# Editing a minibinder against nicotinamide-nucleotide amidase

The target was nicotinamide-nucleotide amidase from Alphaproteobacteria.

Target sequence: MSLFPQDIISTAEAIIRDFTAAGLMVSTAESCTGGLIAGALTDISGSSAVVDRGFVTYTNSAKMEVLGVQAETLLRFGAVSEETARQMVHGALFRSRAEIAVAVTGIAGPGGGSAEKPVGLVHLAAKSRAGAIIHRKMLYGDIGRSEVRLATIRTALEMVRSLLAA

Starting binder sequence: SREELEEFVELMYMFLKKLKKILKYMDLSGEDRELIKRYIKEVKKILKRYEKERSLTDDEVSYVKRVIADIFMRFLPHEGQLDDDD

Computed backbone of the complex, before any changes:
Amino acid sequence: MSLFPQDIISTAEAIIRDFTAAGLMVSTAESCTGGLIAGALTDISGSSAVVDRGFVTYTNSAKMEVLGVQAETLLRFGAVSEETARQMVHGALFRSRAEIAVAVTGIAGPGGGSAEKPVGLVHLAAKSRAGAIIHRKMLYGDIGRSEVRLATIRTALEMVRSLLAA
Amino acid sequence: SREELEEFVELMYMFLKKLKKILKYMDLSGEDRELIKRYIKEVKKILKRYEKERSLTDDEVSYVKRVIADIFMRFLPHEGQLDDDD
């Protein structure tokens, strides 16, 4: 019996296999998922060859101190924004040995949403040391806190795969 | 550039609004209340000089950036505190 749904496990297994074959590592920067992306990856046997580290930055101050997110960015765009996700992923690469990093920041609910930033809004960014960077804005909806977090894991893992394949 | 200057000045007005919200809505110690009042005064002073001279010095920019960081570290460490997204 696994901690994660089978589709997430299958995607994580593919990541561990493909990164192992490439000799590359991955790191994560997580807010709303609380470390679950790293958890899904590390649930796979052999993941120690692939997962470099994970950062869990649940507060504004942690994003600033740990990942170097700029206070100006938090003031202007807020913690749940494309700009913050991009800075989180940059920090995750800069402070790790990974070739690829993925960052997520969002509103899992049930509280914390507004008309402009509703529950289920998640910004994701993935970046490679080679310079490729991608961003996704997801509106998963108010589908439950756990379901938003699971959907975020799925999107984050697919983004990691897409950067490796590029 | 002129565009970058104008964007930073817009950020300063946003920041001034945030400082006023902190003073109005947060339960502050006397020391912290006086600190926020001082930040408001200094930011207003820089903006008044900008309105006359249409420039900011490097020291003024650095000061404002440090104060913004201090606010998010000490007064608004949690996401969504006093957000303008209402």

All structures and outcomes here were predicted computationally, and none was checked by experiment.

## Step 1: Phe15→Tyr and Ala69→Ser

With Phe15→Tyr and Ala69→Ser introduced, the binder's predicted affinity fell sharply below that of the starting design, the first incumbent. Binder Phe15 had rested against target Leu75, while binder Ala69 had grazed target Met64 and Ala71. Each edit added a hydroxyl beside nonpolar surface, where burying one can be costly. The variant could not be placed reliably, however, so contacts could not confirm that explanation.

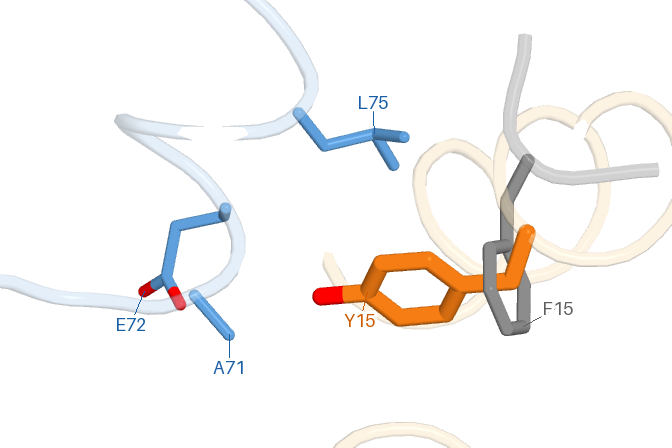
Phe15→Tyr, with the old side chain in gray, the new one in orange, and target Ala71, Glu72 and Leu75 in blue. These views use one predicted model apiece and draw its polar contacts as dashes; the text goes by what most predictions agree on, which may be fewer bonds.

## Step 2: Glu7→Asp and Asp85→Ala

Glu7→Asp with Asp85→Ala was flagged as making little difference to predicted affinity. Binder position 7 traded a glancing contact with target Arg76 for a backbone hydrogen bond to it. Binder position 85 gave up its faint contacts with target Ser114 and Glu116. The incumbent stayed.

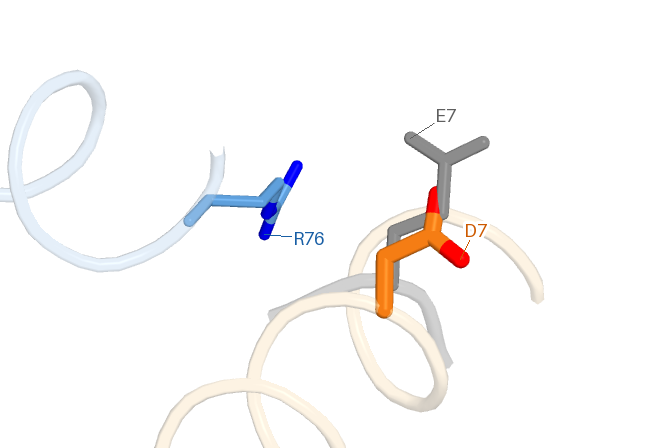
Glu7→Asp beside target Arg76.

## Step 3: Ile68→Thr and Glu79→Asp

The predicted outcome of Ile68→Thr and Glu79→Asp for target engagement was a loss. The binder's smaller Thr68 kept target Ala71 but no longer reached Leu75. Binder Asp79 still lay against target Ala79, but lacked glutamate's hydrogen bond to target Ser31 and salt bridge to Lys63. Both side chains were plausibly too short, and neither was kept.

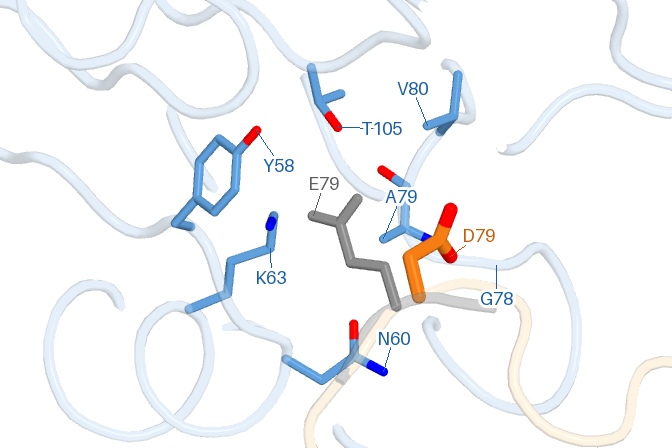
Glu79→Asp among target residues including Asn60, Lys63, Ala79 and Val80.

## Step 4: Leu11→Phe and Pro77→Thr

For this binder, Leu11→Phe with Pro77→Thr greatly hindered predicted binding and was dropped. Binder Phe11 kept target Glu72 and Leu75 but exchanged Arg76 for Ala71. Binder Thr77 met target Thr59 and kept the backbone hydrogen bond with Asn60, losing the one with Ser61.

Elsewhere, binder Lys65 and Ile68 lost their packing, while binder Phe72 and Leu82 gained some. The bulkier ring may have disturbed the seating of the helices, though neither edit was tested alone.

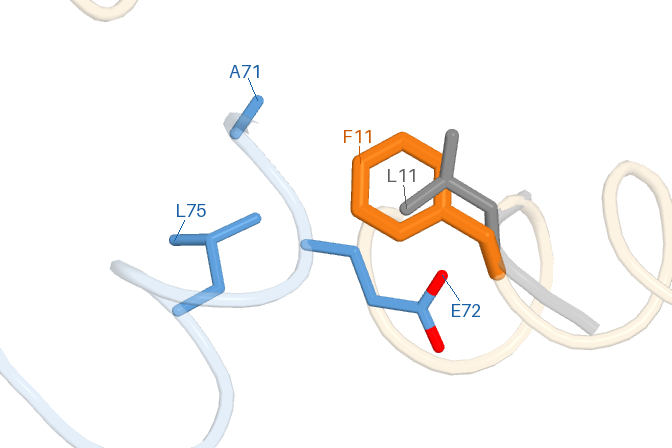
Leu11→Phe near target Ala71, Glu72 and Leu75, with the old binder overlaid on the new pose.

## Step 5: Phe15→Tyr and Lys18→Arg

The verdict on Phe15→Tyr and Lys18→Arg was that predicted binding worsened greatly, so the incumbent stood. Both original side chains had leaned on target Leu75, and the variant gave no trustworthy arrangement to inspect. Binder Tyr15 had now appeared in two large losses, which cast suspicion on its hydroxyl without isolating it.

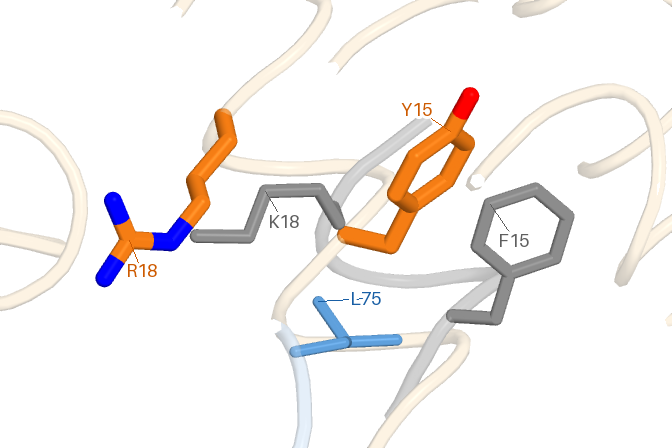
Phe15→Tyr and Lys18→Arg beside target Leu75.

## Step 6: Phe72→Ser and Pro77→Tyr

With Phe72→Ser and Pro77→Tyr introduced, predicted affinity fell steeply, and both were discarded. Binder Phe72 had covered target Asn60, Met64, Leu74 and Leu75, whereas serine reached only Met64. Binder Tyr77 gained target Thr59 but lost the backbone bond with Ser61, and binder Leu76 and His78 lost theirs to target Asn60. Stripping a large hydrophobic group from the middle of the interface probably contributed.

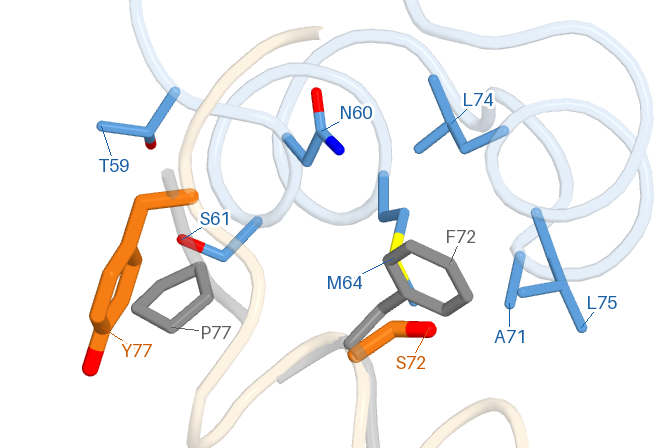
Phe72→Ser and Pro77→Tyr with target residues including Thr59, Asn60, Met64 and Leu75.

## Step 7: Leu11→Phe and Ile68→Arg

Leu11→Phe with Ile68→Arg was flagged for a large predicted affinity loss and set aside. Binder Leu11 had contacted target Glu72, Leu75 and Arg76, and binder Ile68 had contacted target Ala71 and Leu75. Extra bulk and charge may have suited this patch poorly, but no dependable model of the complex emerged to show it.

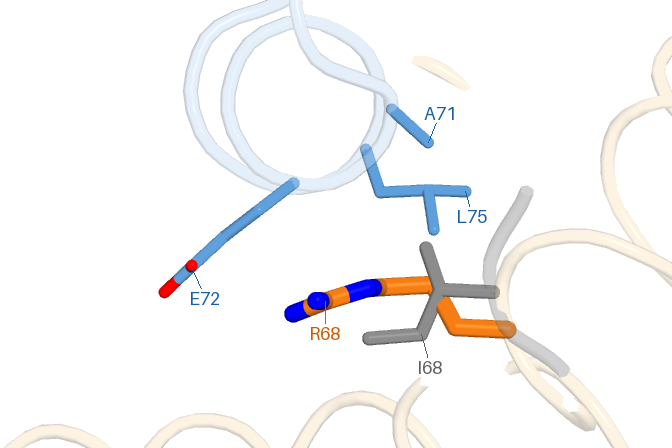
Ile68→Arg near target Ala71, Glu72 and Leu75.

## Step 8: Ala69→Arg and Pro77→Gln

The computed outcome of Ala69→Arg and Pro77→Gln for target engagement was an improvement, and both entered the incumbent. Binder Arg69 lay against target Met64, which alanine had only brushed. Binder Gln77 kept the backbone pairing with target Asn60, packed against Thr59, and hydrogen-bonded to Ser61 and to the backbones of Asn60 and Ser61. Unlike proline, glutamine has a side-chain amide, which plausibly suited this polar stretch.

Binder Glu79 left target Ser31 and bonded to the backbone of target Ala79 and Val80. Binder Lys18 lost its packing on target Leu75, and binder His78 its bond to target Asn60. Credit belonged to the two edits jointly.

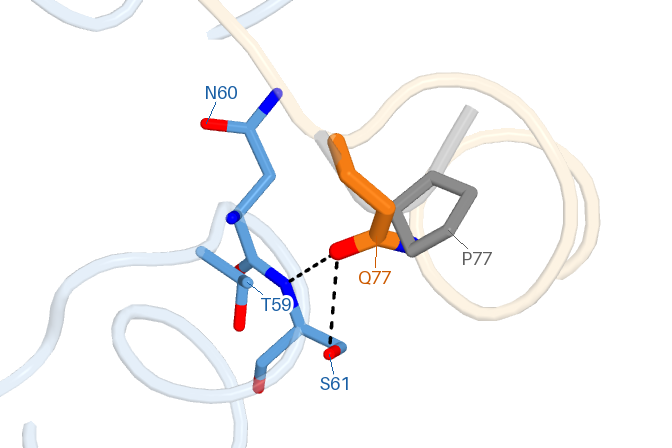
Pro77→Gln with target Thr59, Asn60 and Ser61.

## Step 9: Lys65→Arg and Ile68→Asn

For this binder, Lys65→Arg with Ile68→Asn hindered predicted binding and was not kept. Binder Arg65 turned a marginal contact with target Glu72 into a salt bridge. Binder Asn68, like threonine earlier, kept target Ala71 but lost Leu75, although binder Lys18 regained that leucine. The new contacts apparently could not replace isoleucine's hydrophobic packing.

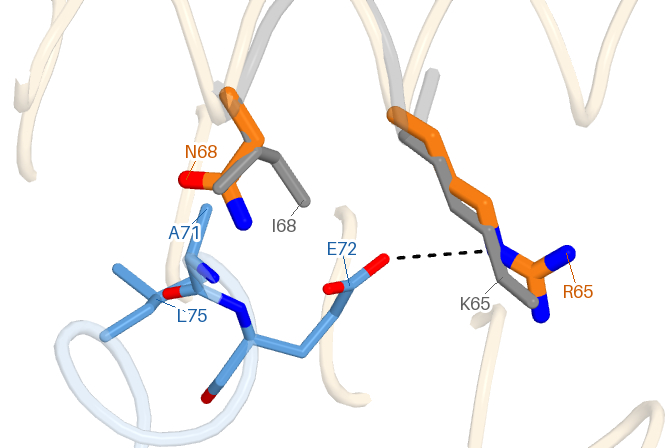
Ile68→Asn and Lys65→Arg with target Ala71, Glu72 and Leu75.

## Step 10: Met14→Glu and Glu79→Ala

The verdict on Met14→Glu and Glu79→Ala was weaker predicted binding, leaving the incumbent in place. Binder Met14 had touched target Leu75, whereas glutamate found no lasting partner. Binder Ala79 lacked glutamate's hydrogen bonds to the backbone of target Ala79 and Val80 and its salt bridge with target Lys117. Binder Gln77 also lost a bond to target Asn60. A new salt bridge from binder Glu7 to target Arg76 seemingly did not compensate.

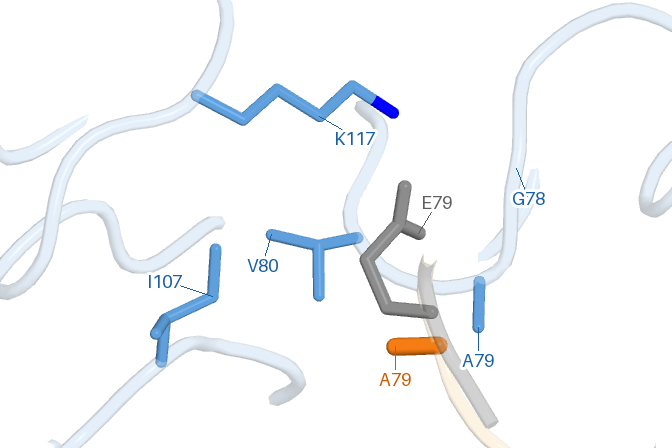
Glu79→Ala with target Gly78, Ala79, Val80, Ile107 and Lys117.

## Step 11: Gln77→Met and Glu79→Asp

With Gln77→Met and Glu79→Asp introduced, modelled affinity fell, and neither was retained. Binder Met77, having no side-chain amide, kept only the backbone pairing with target Asn60. Binder Asp79 still bonded to target Ala79 but missed Val80 and Lys117. Preserving the charge had again failed to preserve glutamate's contacts, suggesting that length mattered.

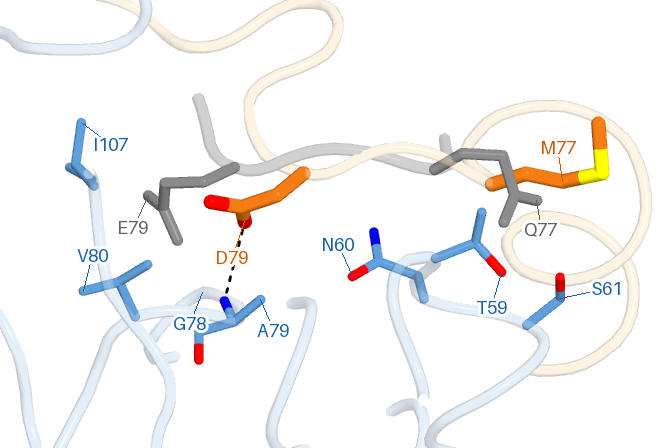
Glu79→Asp and Gln77→Met with target residues including Asn60, Ser61, Ala79 and Val80.

## Step 12: Phe15→Leu and Phe72→Met

Phe15→Leu with Phe72→Met was flagged for a predicted affinity gain, and both joined the incumbent. Binder Leu15 maintained the contact with target Leu75. Binder Met72 kept target Met64, Leu74 and Leu75 while exchanging Asn60 for Ala71, and binder Ile68 gained target Glu72. Replacing two rigid rings with more adaptable hydrophobic chains may have eased the fit.

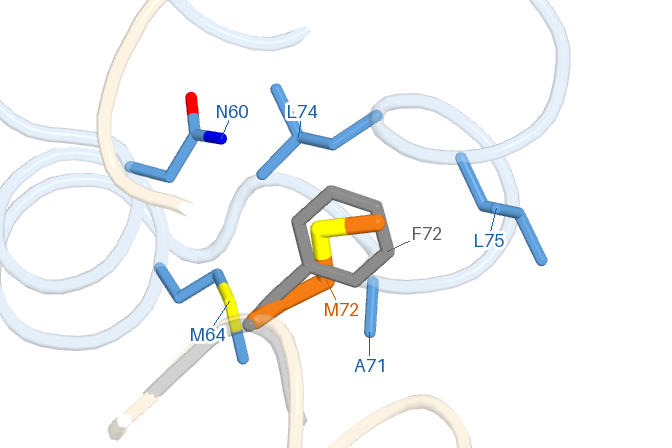
Phe72→Met with target Asn60, Met64, Ala71, Leu74 and Leu75.

## Step 13: Leu76→Gln and Glu79→Tyr

The predicted outcome of Leu76→Gln and Glu79→Tyr for engagement was a large loss, so the incumbent remained. Binder position 76 lost its backbone hydrogen bond to target Asn60, and binder Tyr79 formed no stable contact in place of glutamate's network. The binder shifted, and its Gln77 lost bonds to the backbone of target Asn60 and Ser61. The loop's contacts appeared to depend on one another.

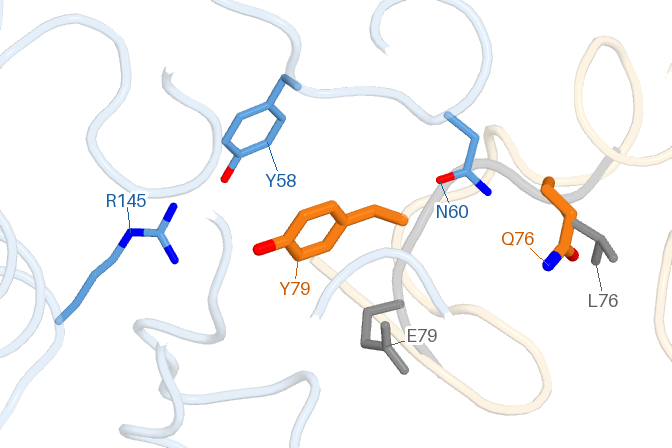
Glu79→Tyr and Leu76→Gln with target Tyr58, Asn60 and Arg145, the old binder superimposed on the new pose.

## Step 14: Asp70→His and Met72→Phe

For this binder, Asp70→His with Met72→Phe was predicted to be roughly binding-neutral, and the incumbent stayed. Binder position 70 had no consistent target partner in either form. Binder Phe72 regained target Asn60 in place of Ala71, and binder Met14 took over from Leu15 against target Leu75. Tolerance of the restored ring hinted that step 12 owed more to binder Leu15.

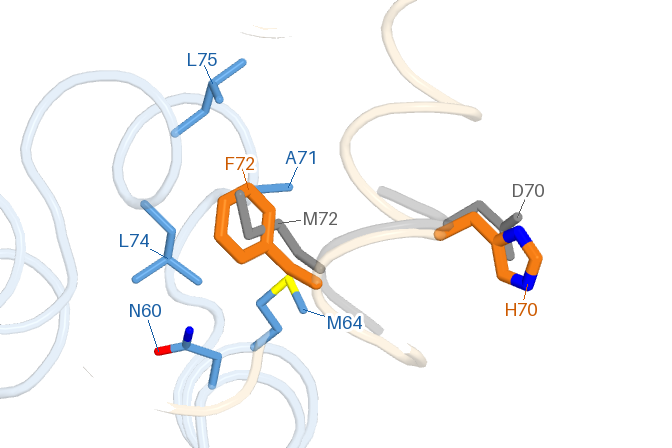
Met72→Phe and Asp70→His with target Asn60, Met64, Ala71, Leu74 and Leu75.

## Step 15: Lys18→Ser and Glu79→Phe

The verdict on Lys18→Ser and Glu79→Phe was much weaker predicted binding, and both were dropped. Binder position 18 only skimmed target Leu75 before and after. Binder Phe79 lost glutamate's hold on target Ala79, Val80 and Lys117, the binder moved, and its Gln77 lost a bond to target Asn60. Removal of the carboxylate seemed the likelier cause.

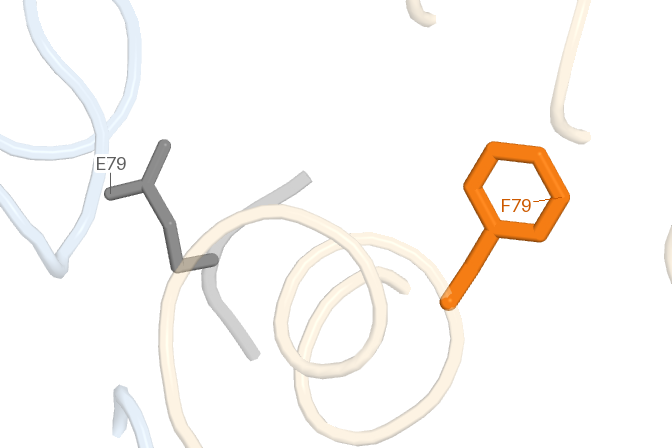
Glu79→Phe, with the old binder overlaid on the new pose and no target residue near enough to draw.

## Step 16: Leu11→Asn and Met72→Leu

With Leu11→Asn and Met72→Leu introduced, computed affinity fell, and the incumbent stood. Binder Leu72 reached the same target residues as methionine. The binder's polar Asn11, however, only grazed target Glu72, Leu75 and Arg76, and binder Leu15 lost its packing too. The contacts thus pointed toward position 11 without proving it responsible.

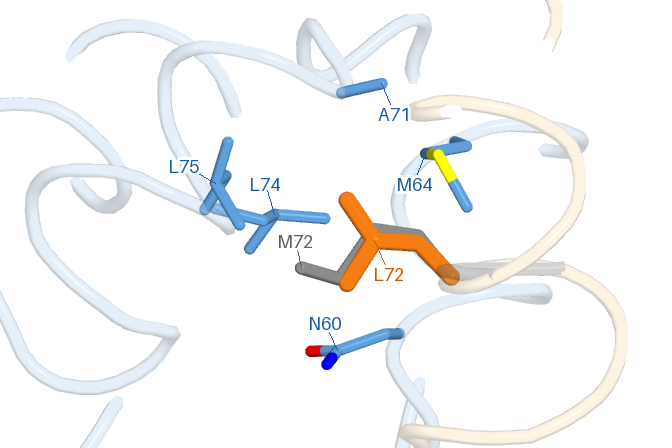
Met72→Leu with target Asn60, Met64, Ala71, Leu74 and Leu75.

## Step 17: Met72→Phe and Arg74→His

Met72→Phe with Arg74→His was flagged as leaving predicted affinity about level, and was not adopted. Binder position 74 engaged no target residue steadily, before or after. Binder Phe72 kept methionine's partners and added target Asn60, while binder Met14 again replaced Leu15 on target Leu75. Either large hydrophobic residue seemed acceptable at binder position 72.

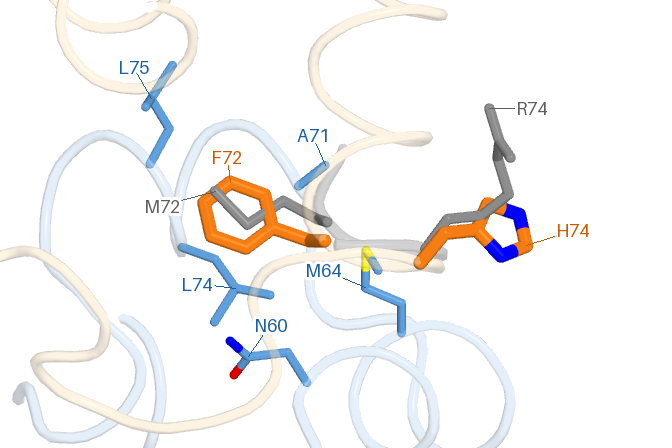
Met72→Phe and Arg74→His with target Asn60, Met64, Ala71, Leu74 and Leu75.

## Step 18: Leu15→Phe and Arg69→Leu

The modelled outcome of Leu15→Phe and Arg69→Leu for engagement was a loss, and neither was kept. Binder Phe15 still met target Leu75, but binder position 69 moved from target Met64 to Ala71, and binder Met14 lost target Arg76. The pair undid part of each earlier gain, so either edit could have been responsible.

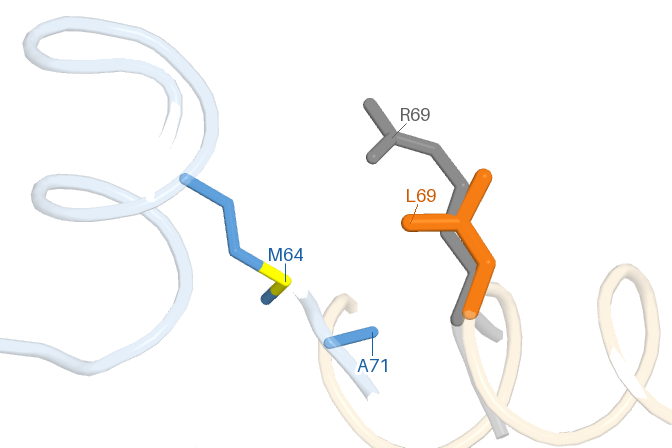
Arg69→Leu with target Met64 and Ala71.

## The final design

The best design came from step 12. It carried Phe15→Leu, Ala69→Arg, Phe72→Met and Pro77→Gln, had a confidently modelled interface, and was predicted to bind better than the start.

Final binder sequence: SREELEEFVELMYMLLKKLKKILKYMDLSGEDRELIKRYIKEVKKILKRYEKERSLTDDEVSYVKRVIRDIMMRFLQHEGQLDDDD

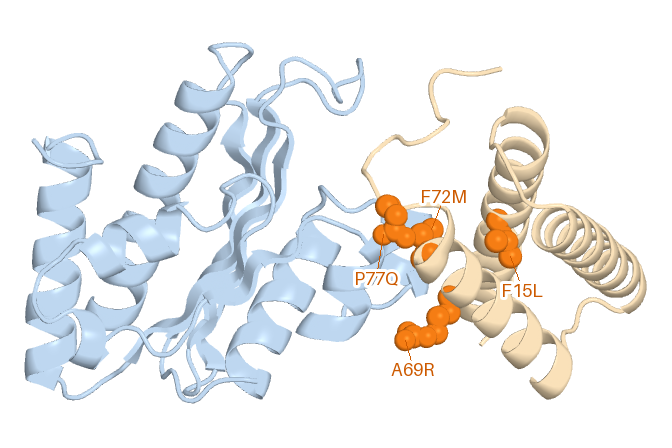
The final complex, with the target pale blue, the binder pale orange, and side chains that differ from the start as orange spheres.

## What this target wants from a binder

Because edits came in pairs, preferences at single positions remained inferences. The predictions favored hydrophobic cover over target Met64, Ala71, Leu74 and Leu75. The binder supplied it with Leu11 and Leu15 on its first helix, and Ile68 and either Met72 or Phe72 on its third. Binder Arg69 and Met73 laid long side chains against target Met64, while binder Glu7 and Met14 met target Arg76.

In the binder's loop, the predictions favored polar groups with enough reach: Gln77 for target Asn60 and Ser61, supported by the backbone of binder Leu76, and Glu79 for target Lys117 and the backbone of target Ala79 and Val80.

Binder residues to avoid, judging by the predicted losses they accompanied, were phenylalanine or asparagine at 11, tyrosine at 15, polar or charged residues at 68, serine at 72, and shorter or aromatic replacements at 79.